A binder for this site on the carbohydrate-binding protein from Bacillota bacterium faces a mixed chemical problem. Nonpolar side chains lie among acidic and basic ones, across strands, loops and a little helix. Covering a greasy patch can therefore strip water from a neighbouring charge.

Target sequence: MFKNGVLTPDMVSQGEPVTVEYDGLLSRCGADHIYLHYGFDGWHDSRTIPMSHRPVAGYMATVVADGSEEVNFCFKDSANNWDNNSGWNWNCKIK

Starting antibody Fv: VH: QVQLLESGAVLARPGTSVKISCKASGFTLTDYSMHWVKQRPGQGLEWIGGNDPGKGDTMYDPKFQGRVTITADTSTSTVFMELSSLRSEDTAVYYCARRLLSLLDYWGQGTLVTVSS VL: DIQMTQSPSSLSASVGDRVTITCKASQDIINALSWYQQKPEKAPKSLIYYANRLADGVPSRFSGSGSGTDYTLTISSLQPEDFATYYCLQFGNDPWTFGGGTKVEIK

The predicted pose of the binder on its target:
């Protein structure tokens, strides 16, 4: 899935790693720390983890697809500004 | 329409420096990182480094660290690569390319640098 | 640095053939791989990003697959315009590294 500065697989097998790349609004507005906020199957068991900054390449994080239907995610910075895709968020399907 | 136009071919002597330009049009330079790729005659592609003018960060392959400088002038929408202490193995075509996330999606036409003793 | 071993280094094929090119990474790059096509005297063109996604305007006869360390570019039915050199690029770790290239020649 490639939308609004985010790149992930469209679908992964349950238990497989999902790598999320971000160079969206927060990154372009100069945030110094960006976090992946993610959950499963409608935001259950949600967590927030730091993303690794990659000079000239944006931000990256890898999570395990522990849900049964989908991984849901959005992003925030250290000042609690959020990028949630104008309210739509992002997701990766789990098969 | 996205275009990347590089400066003309260069003949240089060993031990000197060269500075190549890459003029961008059809997009806002501060929205993308820009990268440089080397290709020696008859050889493959080699990533040199990149610069993100909007975020102000730069990265180089360690093999070029200390000899390469990548900069941008956002007022002219132009990116530069300067390579110093030229050697014969620096004879190559140098490409600039725009990054869109995981992809180098637009490339310049390449600049031939010839280093002769 | 991640080493990318691309194979074969060259191949000869006829129009209509199925062509398969591989890149093997020295460590897991988790689909952080793109493919490029380069014709003589020309800049590379993007084909595939994130291992298996077609870049805009790329014909559907091109496909990418693989995961972990092993990645494949496939041309399902080779066309005259596909005779070129192909490169993979990993961006999963810095510095970015290209494979050595695969020259596809007419038989």
């Amino acid at each position: 899935m490639f939308k609004n500065g985010v790149l992930t697989p469209d679908m992964v097998s349950q238990g497989e790693p999902v790598t999320v790349e971000y160079d969206g609004l927060l990154s372009r507005c100069g945030a110094d720390h960006i976090y992946l906020h993610y959950g499963f199957d409608g935001w259950h068991d949600s967590r927030t983890i730091p993303m690794s900054h990659r000079p000239v390449a944006g931000y990256m994080a890898t999570v395990v697809a522990d849900g049964s239907e989908e991984v849901n995610f959005c992003f925030k910075d250290s000042a609690n500004n959020w990028d949630n895709n104008s309210g739509w968020n992002w997701n990766c399907k789990i098969k | 329409q996205v275009q990347l136009l590089e400066s003309g071919a260069v003949l240089a002597r060993p031990g000197t420096s060269v500075k190549i330009s890459c003029k961008a049009s059809g997009f806002t330079l501060t929205d993308y990182s820009m990268h440089w790729v080397k290709q020696r005659p008859g050889q493959g592609l080699e990533w040199i480094g990149g610069n993100d003018p909007g975020k102000g960060d730069t990265m180089y392959d360690p093999k070029f660290q200390g000899r390469v400088t990548i900069t941008a002038d956002t007022s002219t929408s132009t990116v530069f690569m300067e390579l110093s202490s030229l050697r014969s193995e620096d004879t190559a075509v140098y490409y600039c390319a725009r990054r869109l996330l995981s992809l180098l999606d637009y490339w310049g036409q390449g600049t031939l640098v010839t280093v002769s003793s | 640095d991640i080493q990318m071993t691309q194979s074969p280094s060259s191949l000869s094929a006829s129009v209509g053939d199925r062509v398969t090119i591989t890149c093997k990474a020295s460590q897991d790059i988790i689909n952080a791989l793109s493919w490029y096509q380069q014709k003589p005297e020309k800049a590379p063109k993007s084909l595939i990003y994130y291992a298996n996604r077609l870049a805009d305007g790329v014909p559907s006869r091109f496909s990418g697959s693989g995961s972990g360390t092993d990645y494949t570019l496939t041309i399902s039915s080779l066309q005259p315009e596909d005779f070129a050199t192909y490169y993979c690029l990993q961006f999963g770790n810095d510095p970015w590294t290209f494979g050595g290239g695969t020259k596809v020649e007419i038989k």

All structures and binding effects described here are predictions, and nothing has been measured. Binder residues carry H: for the heavy chain or L: for the light chain, while target residues have no prefix. Numbering runs sequentially along each chain. Each candidate is made from, and compared with, the best design so far, called the parent sequence.

## Candidate 1

Q: What happens when H:D52E and L:Y50E put a glutamate in each chain's second binding loop?

A: The pair is strongly disfavored by the calculation. In the parent sequence, H:D52 forms a salt bridge with R28, while L:Y50 covers L7, T8 and P9 and hydrogen-bonds to the T19 backbone. The candidate cannot be placed reliably, but trading that ring for a charge plausibly sacrifices nonpolar contact.

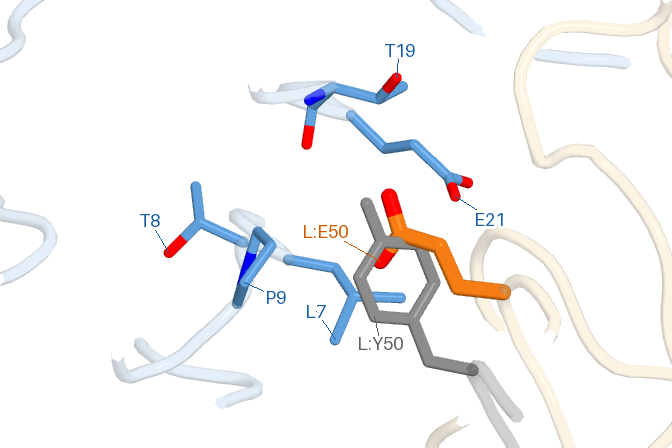
L:Y50E near L7, T8, P9 and T19, with the old side chain gray, the new one orange and target residues blue. In every panel, a dashed line is a polar contact in that particular model; the discussion ignores those that don't recur across predictions.

## Candidate 2

Q: How do two arginines, H:Y32R and H:L101R, fare?

A: They are predicted to be deleterious. H:Y32 only grazes R28, but H:L101, in CDR-H3, rests against F2, L7 and E21. No dependable binding arrangement emerges. Although arginine could pair with E21, it may suit the two nonpolar neighbours poorly.

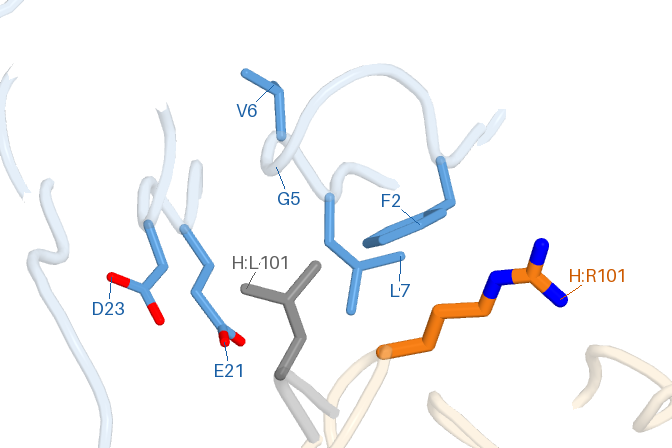
H:L101R with target residues F2, L7, E21 and D23.

## Candidate 3

Q: What comes of enlarging two small residues through H:S33Y and L:G92S?

A: The calculation disfavors this heavily. H:S33 in CDR-H1 sits against V56 and hydrogen-bonds to its backbone, whereas L:G92 in CDR-L3 hardly meets R54. The new contacts are uncertain, though tyrosine may simply be too large for the serine's place.

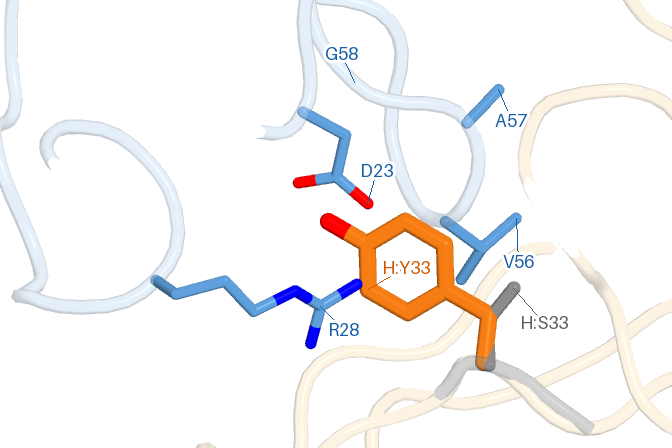
H:S33Y laid onto the parent sequence's pose, near R28, V56 and A57.

## Candidate 4

Q: What does the charge reversal H:K55D do alongside L:F91Y?

A: The combination is predicted to be strongly deleterious. H:K55 in CDR-H2 makes a salt bridge with D23 and a hydrogen bond with S27, and L:F91 in CDR-L3 bonds to R54 through its backbone. Repulsion between the new aspartate and D23 is a reasonable suspect, but there is no trustworthy model to check.

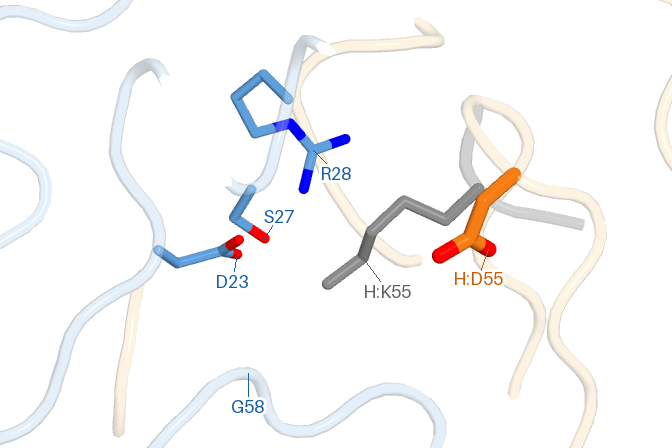
H:K55D beside D23, S27 and R28.

## Candidate 5

Q: How does CDR-H2 respond to H:N51F with H:D52N?

A: This candidate is disfavored by the calculation. H:N51 has only a marginal contact with V56. Neutralizing H:D52 should relieve its closeness to the like-charged D23, but also removes its salt bridge with R28. With the geometry unresolved, either that loss or the bulky phenylalanine could be responsible.

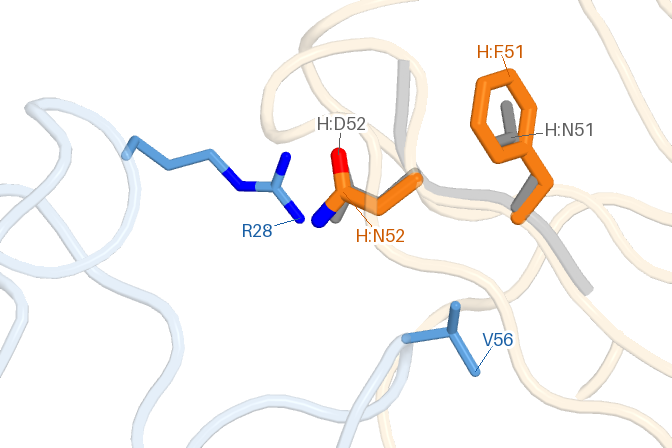
H:N51F and H:D52N laid onto the parent sequence's pose, near R28 and V56.

## Candidate 6

Q: What if H:D52E is paired with H:L101Y?

A: The predicted effect is strongly deleterious. Glutamate keeps the charge that pairs with R28 but lengthens the side chain, and tyrosine replaces the leucine against F2, L7 and E21 with a broad ring. Either could spoil the fit, and the complex is too uncertain to say which.

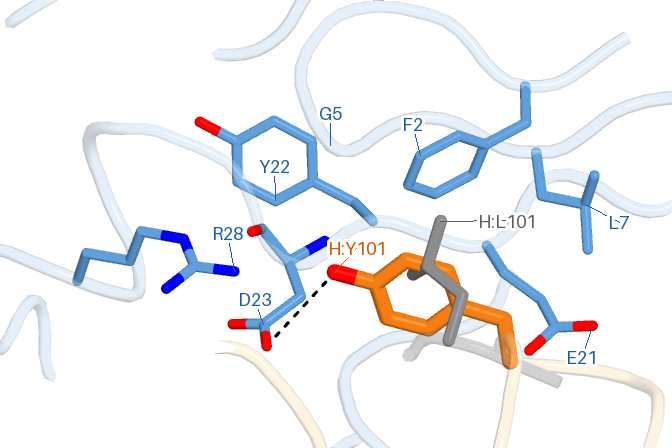
H:L101Y among F2, L7, E21 and D23.

## Candidate 7

Q: What follows from H:R99L and H:L100Q in CDR-H3?

A: The pair is predicted to be neutral, and the parent sequence stays. H:L99 still touches A57 but loses arginine's salt bridge with E21 and hydrogen bond to the A57 backbone. H:Q100 keeps the contact with F2. Elsewhere, H:L101 gains contact with D23, and L:D94 loses its salt bridge with R54. These charge pairs may barely repay the cost of shedding water.

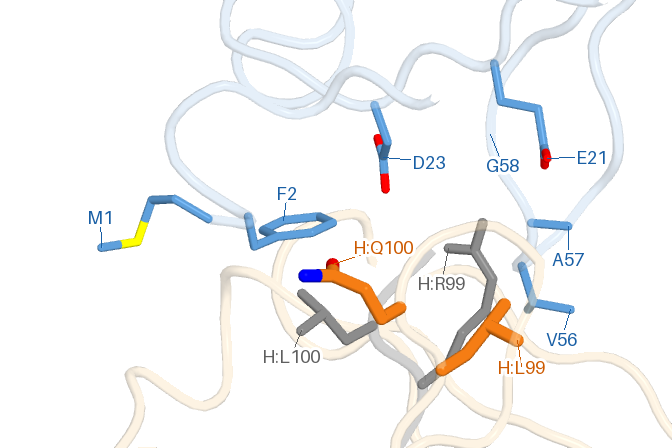
H:R99L and H:L100Q near F2, E21 and A57.

## Candidate 8

Q: What is the effect of H:D57E together with L:N52D?

A: It is predicted to be beneficial, and both mutations enter the parent sequence. H:D57 in CDR-H2 only brushes H53, P55 and V56, whereas H:E57 hydrogen-bonds to H53 and the V56 backbone. H:D52 also settles against V56. The extra methylene seems to supply the necessary reach. Position L:52 has no persistent target contact before or after, though its contribution is not tested separately.

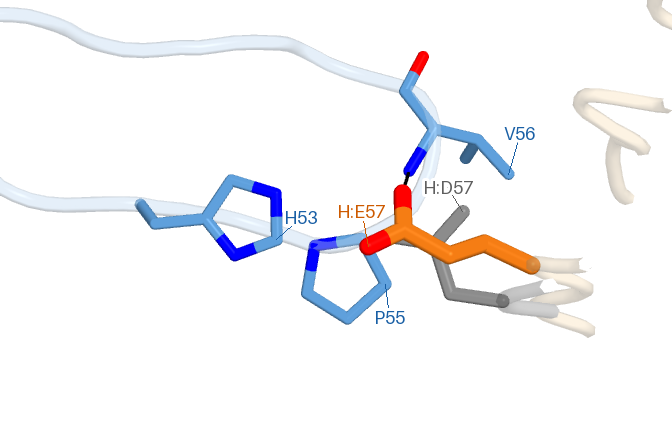
H:D57E beside H53, P55 and V56.

## Candidate 9

Q: How do two amides, H:L101Q and L:A32N, compare with the nonpolar residues they replace?

A: The calculation disfavors them. H:L101 lies against F2, V6 and L7 in this parent sequence, while glutamine contacts F2, L7 and E21. In CDR-L1, L:A32 has no lasting contact, and asparagine merely skims T19, E21 and M60. The amides may be partly buried without compensating hydrogen bonds.

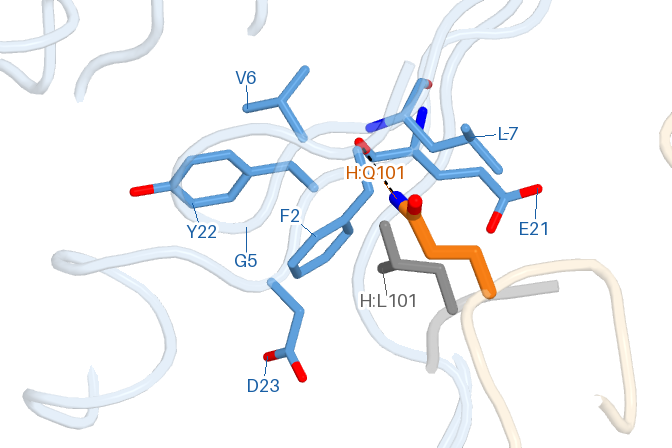
H:L101Q with F2, V6, L7 and E21.

## Candidate 10

Q: Where do H:G50V and H:R99Y lead?

A: They are predicted to be highly deleterious. H:G50 in CDR-H2 lies just within reach of V56, and H:R99 touches A57 and bonds to its backbone. The candidate has no reliable placement. Since an earlier pair tolerates leucine at H:99, crowding by tyrosine or valine seems likelier than a strict need for arginine.

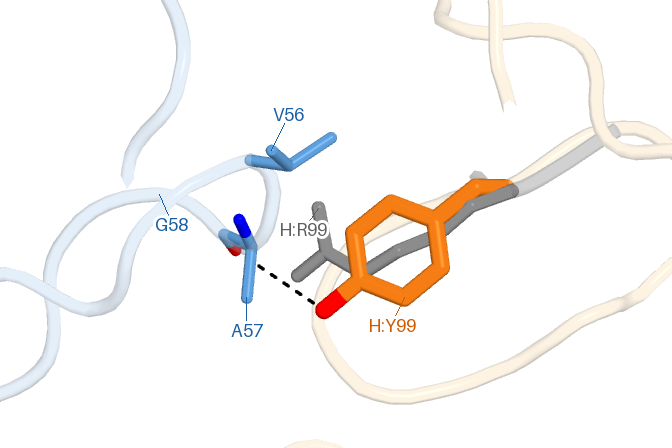
H:R99Y near V56, A57 and G58.

## Candidate 11

Q: What happens when L:F91Y is accompanied by H:K55T?

A: This pairing is disfavored by the calculation. L:Y91 preserves the backbone hydrogen bond to R54. Threonine escapes lysine's proximity to the positive R28, but loses the D23 salt bridge and scarcely reaches S27. Together with candidate 4, this suggests that lysine's length and charge matter, although both candidates also carry L:F91Y.

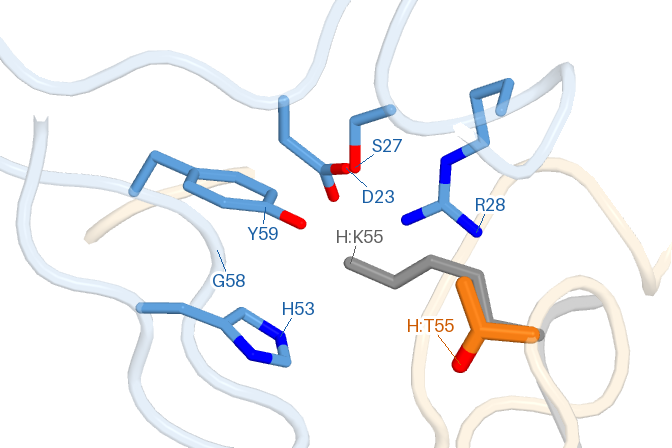
H:K55T beside D23, S27 and R28.

## Candidate 12

Q: What do the nonpolar mutations L:G92F and L:N93L do in CDR-L3?

A: They are predicted to be deleterious. Both original residues touch R54 lightly, as does the new leucine. L:F92 adds a hydrogen bond from its backbone to R54 and leans on M60. These added contacts do not explain the outcome.

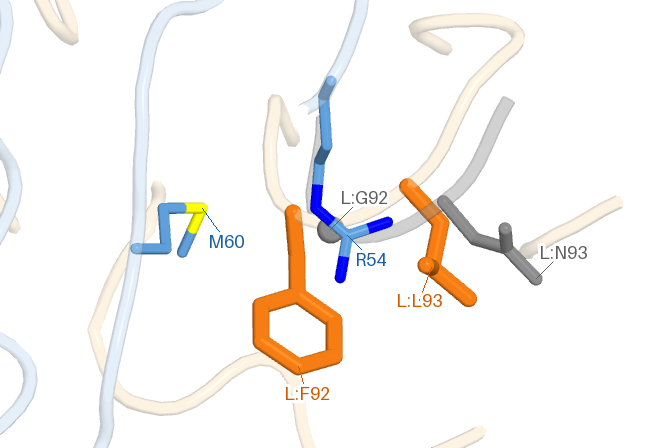
L:G92F and L:N93L near R54 and M60.

## Candidate 13

Q: What do the nonpolar mutations L:I30M and L:A32L do in CDR-L1?

A: They are strongly favored by the calculation, and both join the parent sequence. L:I30 contacts T62 and bonds to T19 through its backbone; methionine instead lies against T19 and M60. L:L32 reaches T19 and E21, where alanine makes no stable contact. Meanwhile, H:R99 gains a salt bridge with D23, and L:D94 loses its own with R54. Fuller coverage of the target's strands probably helps, but the credit belongs to the pair.

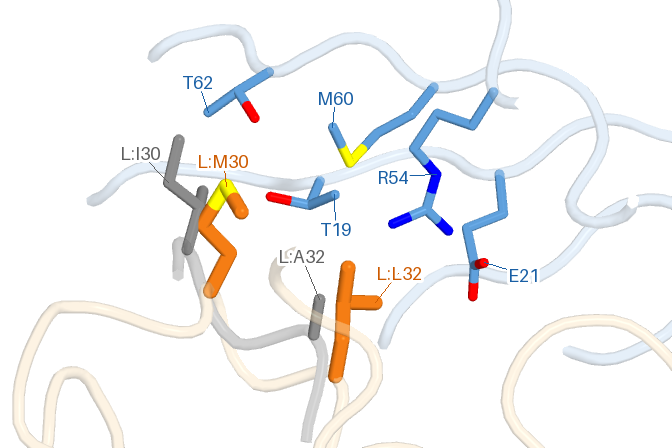
L:I30M and L:A32L with T19, E21, M60 and T62.

## Candidate 14

Q: What results from removing two charges with H:E57I and L:R53P?

A: The change is predicted to be severely deleterious. Isoleucine touches P55 and V56 but gives up the hydrogen bonds to H53 and the V56 backbone, and H:S33 and H:D52 lose their packing against V56. Proline in CDR-L2 abandons the salt bridge with D10 and may distort the loop. The new nonpolar contact apparently cannot offset these losses.

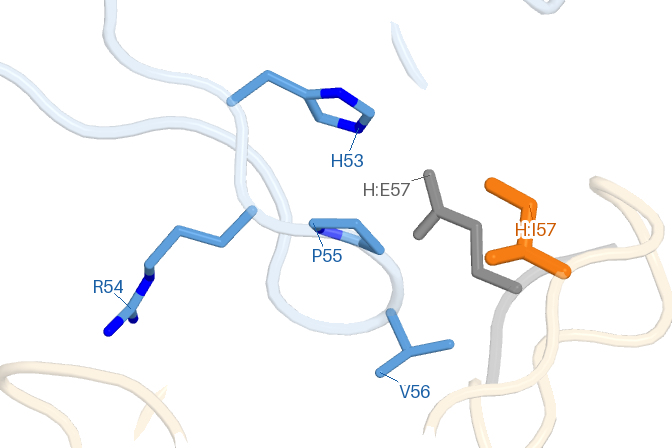
H:E57I beside H53, P55 and V56.

## Candidate 15

Q: How do the conservative mutations H:S102N and L:R53K fare?

A: The calculation disfavors them. In CDR-H3, asparagine keeps serine's hydrogen bond to E21 and adds packing there. Lysine retains the D10 salt bridge and also touches L7. L:L32 gains M60, and L:D94 pairs with R54 again. Nothing in these contacts accounts for the decline.

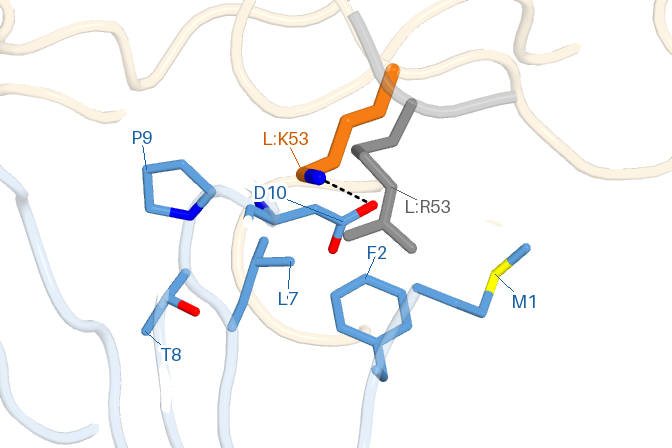
L:R53K near L7, P9 and D10.

## Candidate 16

Q: What comes of adding charges through H:S33D and H:L100K?

A: The pair is strongly disfavored by the calculation. H:S33 nestles against V56 and bonds to its backbone, while H:L100 meets F2. No credible pose is found for the candidate, but both mutations would put charge beside nonpolar side chains, probably at a cost in lost hydration.

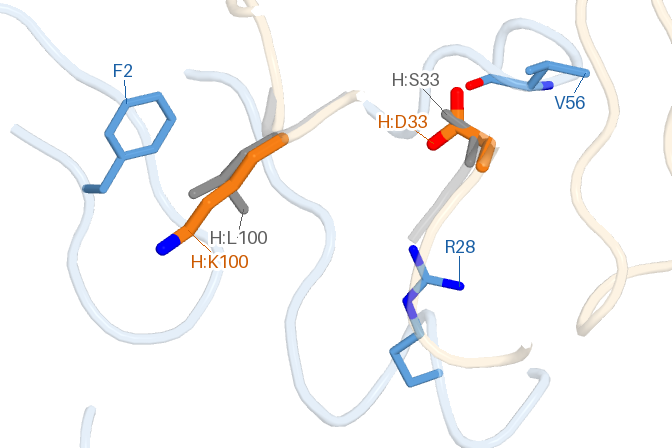
H:S33D and H:L100K with F2, R28 and V56.

## The resulting design

The best design is candidate 13, which carries H:D57E, L:I30M, L:A32L and L:N52D. The calculation strongly favors it over the start, and its interface is predicted with moderate confidence.

Final sequence: VH: QVQLLESGAVLARPGTSVKISCKASGFTLTDYSMHWVKQRPGQGLEWIGGNDPGKGETMYDPKFQGRVTITADTSTSTVFMELSSLRSEDTAVYYCARRLLSLLDYWGQGTLVTVSS VL: DIQMTQSPSSLSASVGDRVTITCKASQDIMNLLSWYQQKPEKAPKSLIYYADRLADGVPSRFSGSGSGTDYTLTISSLQPEDFATYYCLQFGNDPWTFGGGTKVEIK

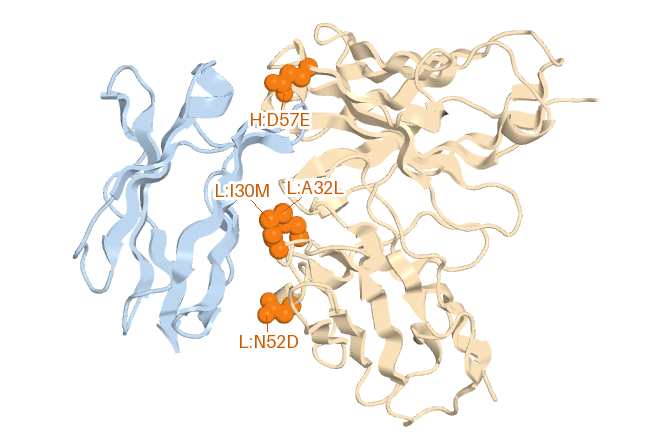
The whole final complex, with the target pale blue, the binder pale orange and side chains that differ from the start as orange spheres.

## What this target wants

Because every candidate changes two residues, preferences at single positions are inferences. The predictions favor nonpolar coverage of the target's strands: leucine at H:101 and tyrosines at L:49 and L:50 over the surface formed by F2, L7 and P9, with methionine at L:30 and leucine at L:32 across T19, E21 and M60.

Around V56, they favor a small serine at H:33 and a glutamate at H:57 long enough to bond with H53 and the target backbone. They also favor keeping H:D52 opposite R28, H:K55 opposite D23 and L:R53 opposite D10. The salt bridges of H:R99 with E21 and L:D94 with R54 appear dispensable.

The predictions argue against bulk or charge at H:33, more polar replacements for H:L101, an acid at L:50, and added bulk at H:50 combined with a ring at H:99. Extra contacts alone are a poor guide, since the favored designs seem to match each patch in length, shape and polarity.